# Shaping a minibinder against a Rhodococcus protein

The target is a luciferase domain-containing protein from an unclassified Rhodococcus, and the sequence used here may be a single domain of it.

Target sequence: MAPYPIPHRQTGDTAGPEGVAALSGLLESYASASEGRMYMARSRFERRGEALFVADDFRTTPVLRKSGGELVHVHSGDGSLHVVTDLSDAQAIIDAGWGELHPLAGRPLVGLPEPYVLLYSPRDKGDLRQISLIVDRVVRSALQRPS

Starting minibinder, 84 residues: NNDFYKSKAEIQQMAREIFQLGNMGSEEHRQEALRRAERLIEILRFQRKNFEEVARKVPDGLTRKEVEEFLEQAEILKEWVERQ

Folding the sequences together gives this model.
């Protein structure tokens, strides 16, 4: 459980090294289990760190094509994540207080996809479990969009 | 001033670089991102003020609507960098 019952972020919130490692390992496991539908590569949007990508042949939505396949990225410094979702999942994440929309999401100057969502760093094991469930939903949604 | 006569693609590249710097997580990168965001805004304000000349000289430049939209978005980008 987070230290607060509400979604408010505080200065210095971090997952710690164990949380970051757990989230990174989760992304790697999706890539490994995906039978080539997903892979890890350097983030297109941040230049540092690795992100989970949907392979080119499986980018069935305009959002995934605009992101170049980039789906989930873990920030190594604090364990926050960026996720590319559909609109309904983005709304659910934001309404539940687990994240916020990037203010330039969908705007052509930087060219970020819409939605482009920051997931807040998990502050404890309860947060980590919840964030992991959100990531799992994002991954499952990305691979189960029928043509 | 050739520095002000940037194409749409060059302006977008500047903005992407500012975004990348803002994501680096250090104060030094944040300050550099801020300096570049101010420069980007200055360039866009110049292009707004001098639109006809810029449009004539830059074949792949912004439309008048895009200059207004990109200026708004550059201000948002700067504010985002400030909060990093």
């Amino acid at each position: 459980m987070a230290p607060y019952p509400i979604p408010h972020r505080q200065t210095g919130d971090t997952a710690g090294p164990e949380g970051v490692a757990a989230l990174s390992g989760l992304l790697e496991s999706y890539a490994s289990a995906s039978e080539g539908r997903m892979y890890m590569a350097r983030s297109r949007f941040e230049r540092r760190g690795e992100a989970l990508f949907v392979a080119d042949d499986f980018r069935t939505t305009p959002v995934l094509r605009k992101s170049g396949g980039e789906l989930v990225h873990v920030h190594s410094g604090d364990g926050s994540l960026h996720v590319v979702t559909d609109l309904s999942d983005a709304q659910a994440i934001i309404d539940a207080g687990w994240g916020e929309l990037h203010p330039l999401a969908g705007r052509p100057l930087v060219g970020l996809p819409e939605p482009y969502v920051l997931l807040y760093s998990p502050r404890d094991k309860g947060d980590l479990r919840q964030i992991s469930l959100i990531v799992d939903r994002v991954v499952r949604s990305a691979l189960q969009r029928p043509s | 001033n050739n520095d002000f006569y940037k194409s749409k693609a060059e302006i977008q590249q500047m903005a992407r670089e500012i975004f990348q710097l803002g994501n680096m997580g250090s104060e030094e990168h944040r300050q550099e991102a801020l300096r570049r965001a101010e420069r980007l805004i200055e360039i866009l304000r110049f292009q707004r003020k001098n639109f006809e000349e810029v449009a004539r000289k830059v074949p792949d430049g912004l439309t008048r609507k895009e200059v207004e939209e990109f200026l708004e978005q550059a201000e948002i980008l700067k504010e985002w960098v400030e909060r990093q």

The site is made mostly of loops. One target stretch, R44 to R48, sets the aromatic F45 among charged side chains. Another, H102 to L112, is largely hydrophobic but includes R107. The binder meets them with helices 1 and 4.

All structures and binding effects described here are computed predictions, with no experiment behind them. In each trial, a script edits the incumbent, the best design so far. Edited positions always belong to the binder, and the residues they touch belong to the target.

## The hydrophobic loop and its neighbours

Trial 1. What happens with Q to Y at position 73 and L to A at position 77? In helix 4, Q73 lies against target R107, P108 and L109 and hydrogen bonds to the L109 backbone. L77 touches L104 and V110.

Result: A large predicted loss, with no reliable placement of the binder. Replacing the glutamine amide and shrinking the leucine could each loosen the hold on this loop.

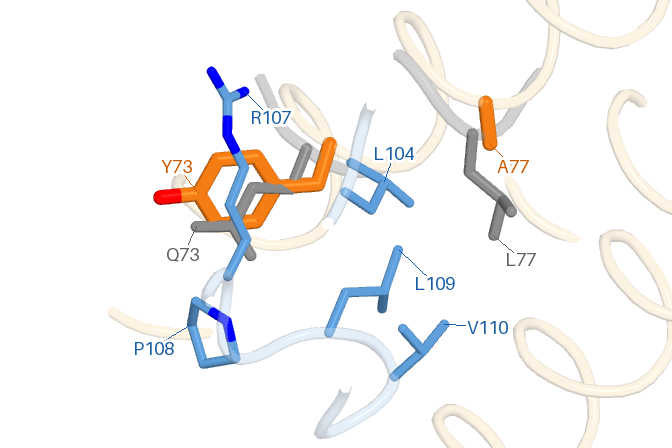
Q to Y at position 73 and L to A at position 77, with old side chains gray, new ones orange, and target L104 and R107 to V110 blue. In every panel, a dashed line is a polar contact in that particular model; a bond that most other predictions lack is treated as absent in the text.

Trial 2. How does the design respond to F to Q at position 70 and L to I at position 77? F70 rests on target P108 and L109, and L77 on L104 and V110.

Result: The predicted loss is large, and the binding mode is uncertain. Polar glutamine may suit this greasy patch poorly, or isoleucine's branching may alter the fit.

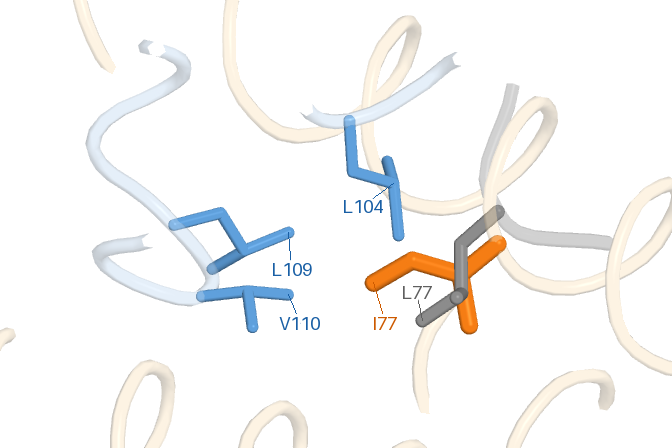
L to I at position 77, beside target L104, L109 and V110.

Trial 3. What about F to Y at position 19 with A to E at position 74? F19, in helix 1, nestles among target F45, H102, V110 and L112, while A74 only grazes L109.

Result: A large predicted loss, without a dependable structure. A charge beside hydrophobic L109 could be costly, but this trial alone cannot separate the edits.

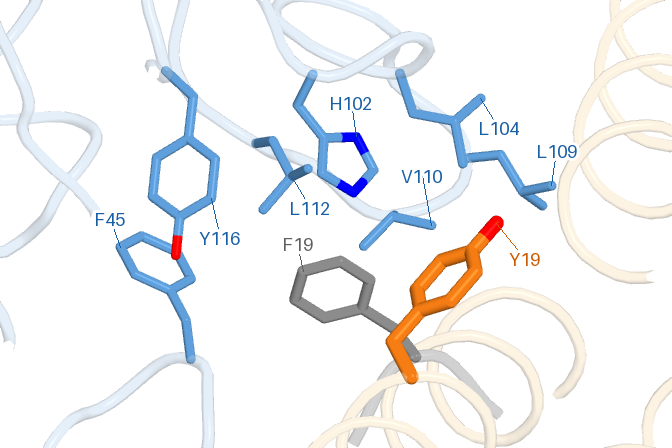
F to Y at position 19, overlaid on the earlier design's pose, among target F45, H102, V110 and L112.

Trial 4. What follows from N to D at position 23 and Q to M at position 73? N23 touches target E46, and Q73 lines R107 to L109, bonding to the L109 backbone.

Result: The pair brings a predicted loss and an unresolved pose. Aspartate may repel E46, and methionine cannot reproduce glutamine's hydrogen bonding.

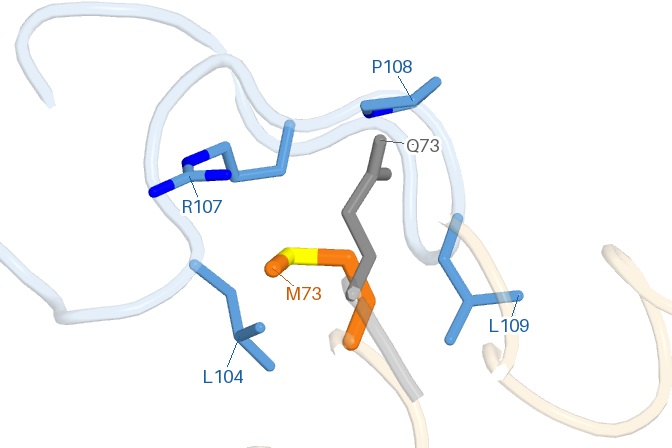
Q to M at position 73, with target L104, R107, P108 and L109.

Trial 5. Do R to N at position 16 and E to D at position 72 make a difference? R16 leans on target V110, and E72 just reaches R107.

Result: Essentially no predicted change, so the incumbent stays. D72 forms a salt bridge with R107, while N16 only brushes F45, L109 and V110. Binder N23 gains a hydrogen bond to target E46, and binder L77 leaves V110, so the changes may cancel.

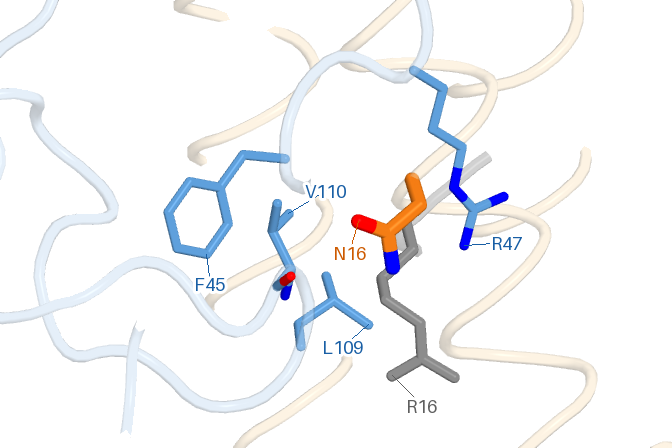
R to N at position 16, near target F45, R47, L109 and V110.

Trial 6. What if E to D at position 72 comes with I to F at position 76? E72 skims target R107, and I76 sits on P103 and L104.

Result: The prediction is about level. F76 keeps isoleucine's partners and adds R107, but D72 makes no lasting contact, so its earlier salt bridge looks unreliable. Elsewhere, packing grows at target L104 and thins at P108 and V110.

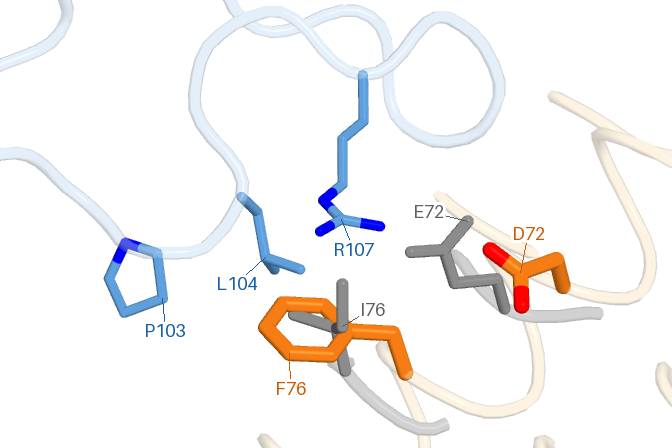
I to F at position 76 and E to D at position 72, by target P103, L104 and R107.

## Along helices 1 and 4

Trial 7. How do A to W at position 15 and Q to Y at position 20 fare? Both sit in helix 1, A15 against target L109 and Q20 against R47.

Result: They bring a large predicted loss, and the complex is poorly defined. Tryptophan may be too bulky for alanine's space, though the tyrosine could also contribute.

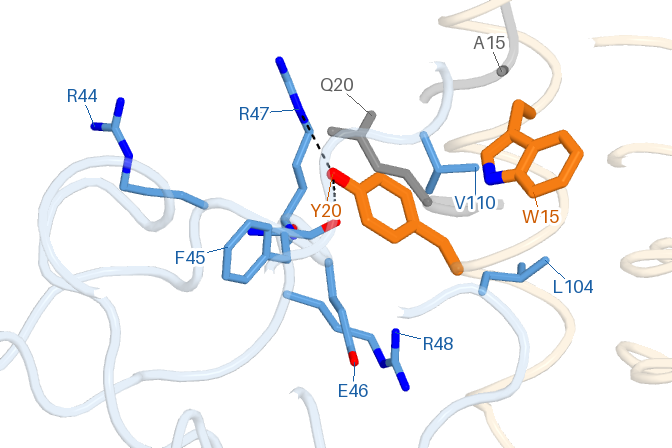
Q to Y at position 20 and A to W at position 15, with target R44 to R48, L104 and V110.

Trial 8. What comes of L to I at position 40 and F to M at position 70? L40, in helix 2, has only glancing contact with target L109, whereas F70 covers P108 and L109.

Result: Predicted binding hardly moves. Both new residues keep the old contacts, suggesting that a flexible hydrophobic chain can stand in for the ring at position 70.

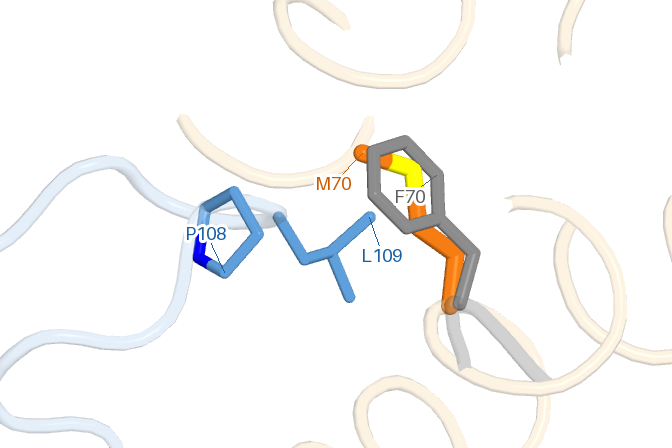
F to M at position 70, next to target P108 and L109.

Trial 9. Where do M to S at position 24 and I to Y at position 76 lead? M24 lies along target R48 and hydrogen bonds to it through its own backbone. I76 meets P103 and L104.

Result: No appreciable predicted change. S24 lets go of R48, and Y76 trades P103 for R107. Binder R16 and Q73 lose some packing, perhaps offset as binder F19 and W80 reach target L104.

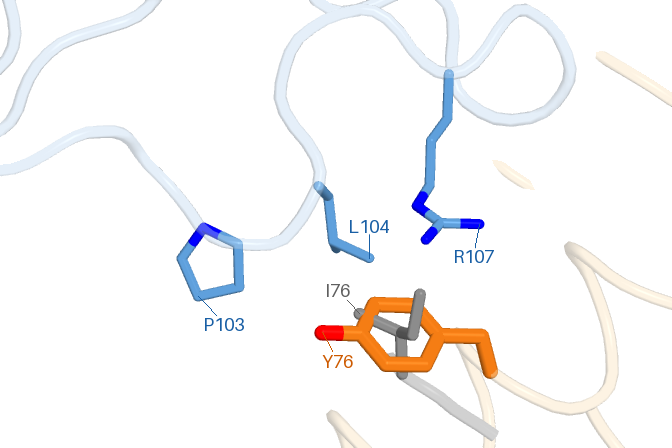
I to Y at position 76, with target P103, L104 and R107.

Trial 10. What is the effect of F to M at position 19 and Q to E at position 20? F19 contacts target F45, H102, V110 and L112, and Q20 contacts R47.

Result: The variant roughly matches the incumbent in prediction. M19 retains only V110 and L112, E20 scarcely meets R47 despite its opposite charge, and binder R16 and W80 shed some packing. The contacts do not explain why this costs so little.

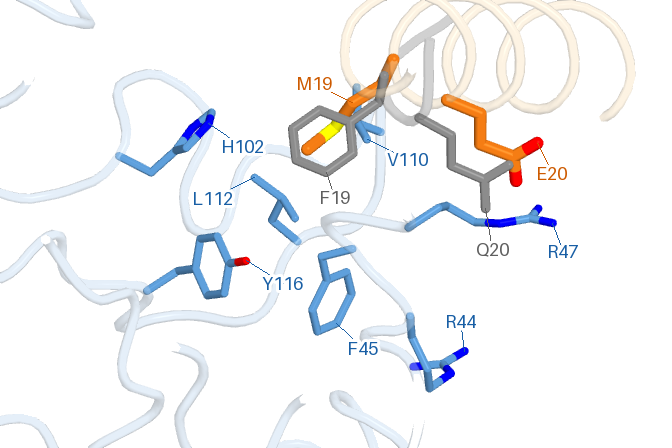
F to M at position 19 and Q to E at position 20, among target F45, R47, H102, V110 and L112.

Trial 11. And M to L at position 24 with F to M at position 70? M24 holds target R48 through packing and a backbone hydrogen bond, while F70 lies over P108 and L109.

Result: A predicted draw. L24 still touches R48 without the hydrogen bond, which appears dispensable, and M70 again preserves phenylalanine's contacts.

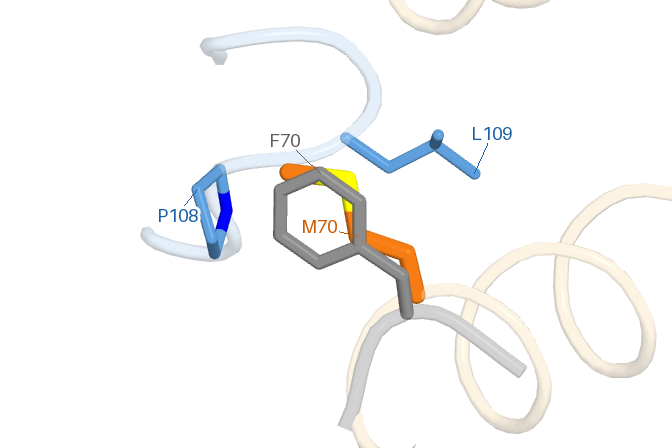
F to M at position 70, alongside target P108 and L109.

Trial 12. What do A to F at position 15 and W to H at position 80 do? A15 abuts target L109. W80, in helix 4, rests against H102 and P103 and hydrogen bonds to H102.

Result: A large predicted loss, leaving no trustworthy pose. Crowding at position 15 and a smaller, more polar ring at 80 are both plausible causes.

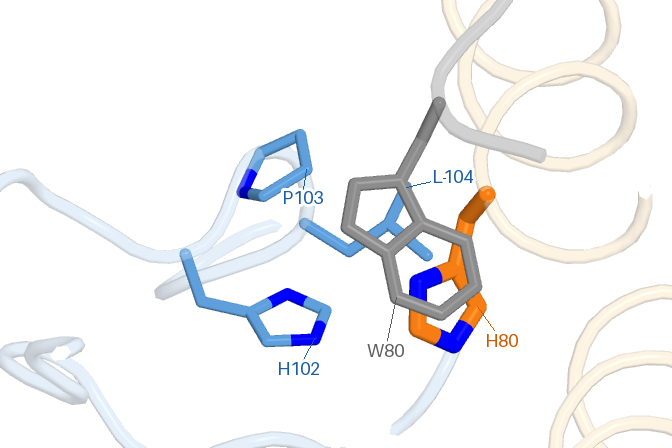
W to H at position 80, near target H102, P103 and L104.

Trial 13. How does A to L at position 15 combine with M to Y at position 24? A15 touches target L109, and M24 engages R48.

Result: The predicted loss is large, and the binder's placement is unclear. Position 24 has tolerated serine and leucine, while each enlargement at 15 has accompanied a loss. That suggests limited room there, without clearing the tyrosine.

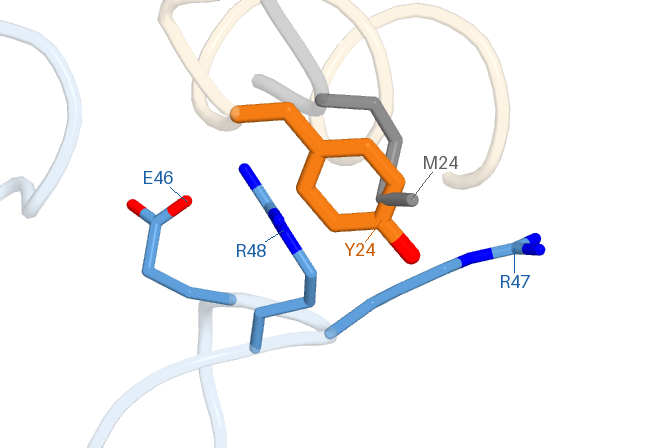
M to Y at position 24, beside target E46, R47 and R48.

## Between target F45 and H102

Trial 14. What happens with F to Y at position 19 and K to E at position 49? F19 sits among target F45, H102, V110 and L112. K49, in helix 2, has no persistent target partner.

Result: A predicted gain, and both edits enter the new incumbent. Y19 keeps the ring's packing and adds a hydrogen bond to H102, while E49 stays off the target. The hydroxyl is a plausible cause, although the charge reversal may also matter. In hindsight, the glutamate at 74 is the likelier problem in trial 3.

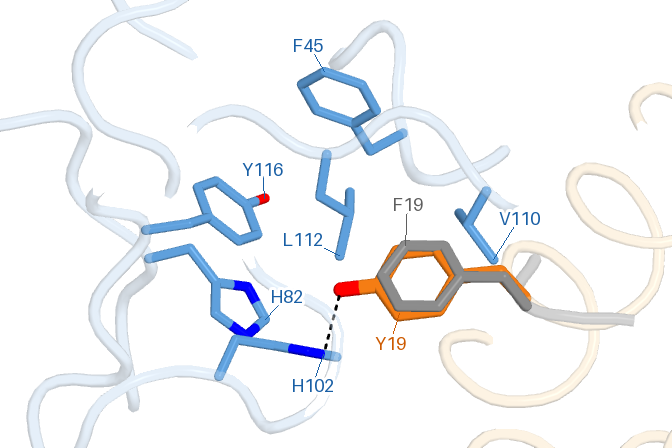
F to Y at position 19, with target F45, H82, H102, V110, L112 and Y116.

Trial 15. What about Y to R at position 19 with L to F at position 77? Y19 touches target F45, V110 and L112 and bonds to H102, while L77 meets L104 and V110.

Result: This pair gives a large predicted loss. R19 hydrogen bonds to the F45 backbone and keeps its other packing, but leaves H102. F77 loses V110, and binder Q73 replaces binder I76 against target L104. A charge in hydrophobic surroundings or a disturbed fit along helix 4 could be responsible.

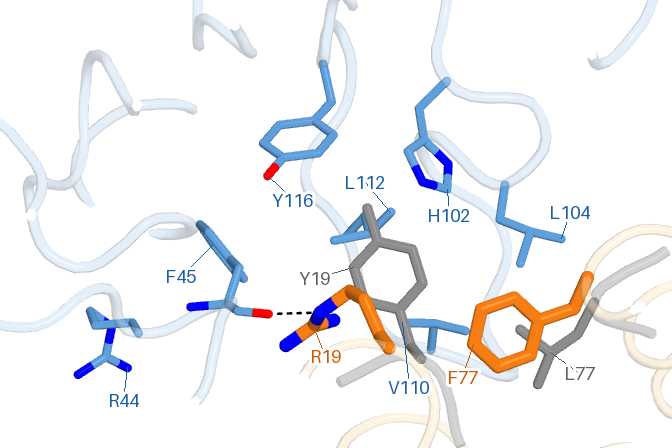
Y to R at position 19 and L to F at position 77, among target F45, H102, L104, V110 and L112.

Trial 16. How do Q to M at position 73 and R to W at position 83 play out? Q73 lines target R107 to L109 and bonds to the L109 backbone. R83 makes no stable target contact.

Result: A large predicted loss, with no settled pose. Every replacement of Q73 has accompanied a loss, hinting that its amide matters, though each came with another edit.

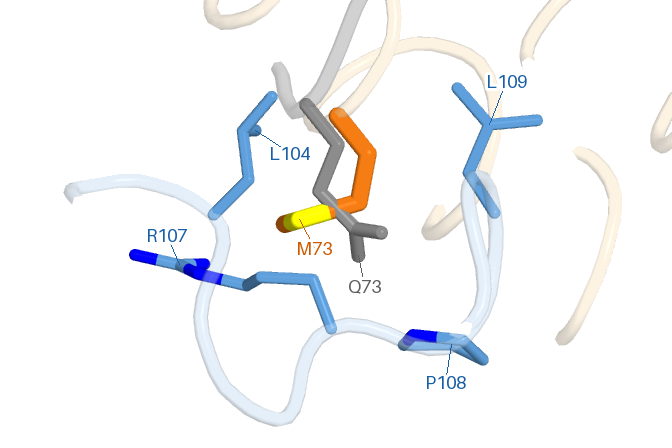
Q to M at position 73, by target L104, R107, P108 and L109.

Trial 17. What follows from Y to W at position 19 and F to Q at position 70? Y19 occupies the pocket around target F45 and H102, and F70 covers P108 and L109.

Result: The predicted loss is large, and the new contacts cannot be assigned reliably. Tryptophan may overfill the pocket, but glutamine at 70, also present in trial 2, is suspect too.

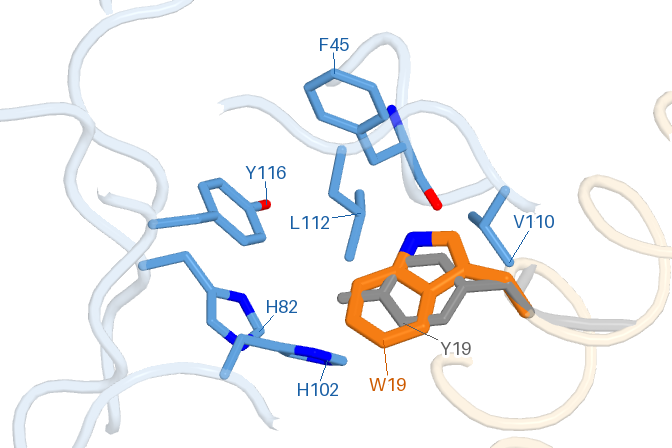
Y to W at position 19, overlaid on the earlier design's pose, with target F45, H82, H102, V110 and L112.

## Helix 1 across both loops

Trial 18. What comes of A to P at position 15 and I to F at position 76? A15 lies against target L109, and I76 against P103 and L104.

Result: A large predicted loss. P15 still touches L109, and F76 meets L104 and R107. Binder R16 and Y19 gain hydrogen bonds to the target's R44 backbone and E46, respectively, but binder Q12 loses its bond to the P108 backbone, and binder N23 and F70 lose packing. Since F76 is tolerated in trial 6, proline distorting helix 1 is the likelier cause.

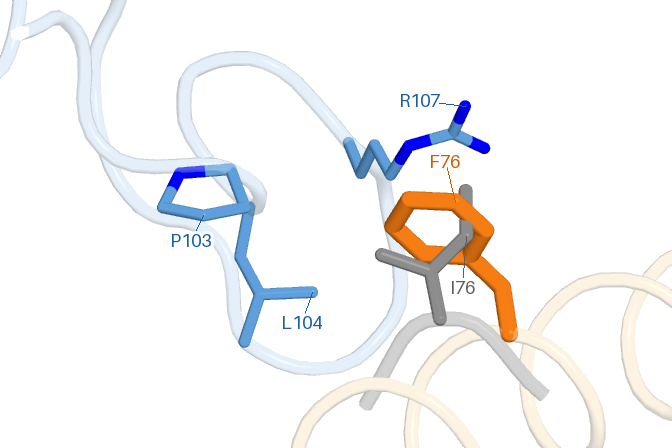
I to F at position 76, near target P103, L104 and R107.

Trial 19. How does the design respond to I to V at position 18 and N to S at position 23? I18 has no regular contact with the target, and N23 touches E46.

Result: The pair yields a predicted gain and is carried forward. V18 remains off the target, S23 still touches E46, and binder Q20 gains a hydrogen bond to target R47. Smaller side chains may let helix 1 settle against the charged loop, though neither edit can be credited alone.

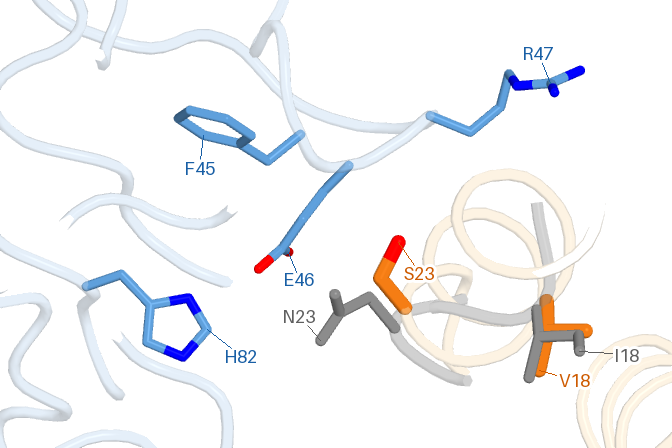
N to S at position 23 and I to V at position 18, with target F45, E46, R47 and H82.

## What this target wants from a binder

The best design comes from trial 19 and shows a large predicted gain over the start. It carries I to V at position 18, F to Y at position 19, N to S at position 23 and K to E at position 49.

Final sequence: NNDFYKSKAEIQQMAREVYQLGSMGSEEHRQEALRRAERLIEILRFQRENFEEVARKVPDGLTRKEVEEFLEQAEILKEWVERQ

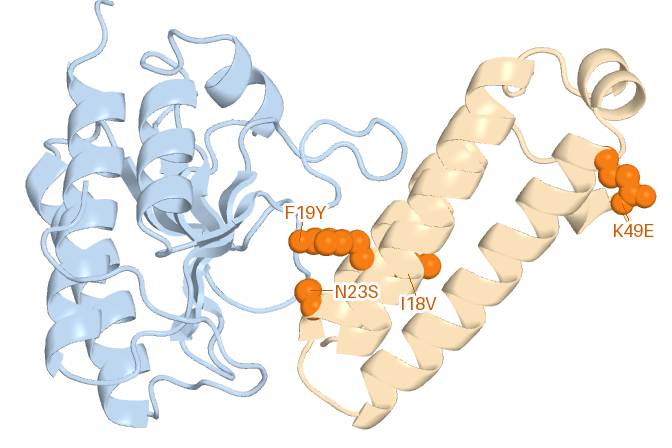
The whole final complex, with the target pale blue, the binder pale orange and side chains that differ from the start as orange spheres.

On helix 1, the predictions favor tyrosine at 19, which in the final model lies among target F45, V110 and L112 and hydrogen bonds to H102 and E46. They also favor keeping a small alanine at 15 against target L109. Binder Q12 and Q20 add hydrogen bonds to the P108 backbone and R47, with a small, neutral serine at 23 beside E46.

On helix 4, they favor the starting residues: a hydrophobic phenylalanine at 70, where methionine also serves, glutamine at 73 for the L109 backbone, leucine at 77 for L104 and V110, and tryptophan at 80 for H102 and P103. Position 76 can accept aromatic rings, and 24 serine or leucine, without a predicted gain.

Because the edits come in pairs, the cautions are inferences. The predictions lean against bulk or proline at 15, arginine or tryptophan at 19, glutamine at 70, glutamate at 74, and replacing binder Q73, L77 or W80. Overall, they favor closely fitted hydrophobic side chains, supported by hydrogen bonds to both target loops.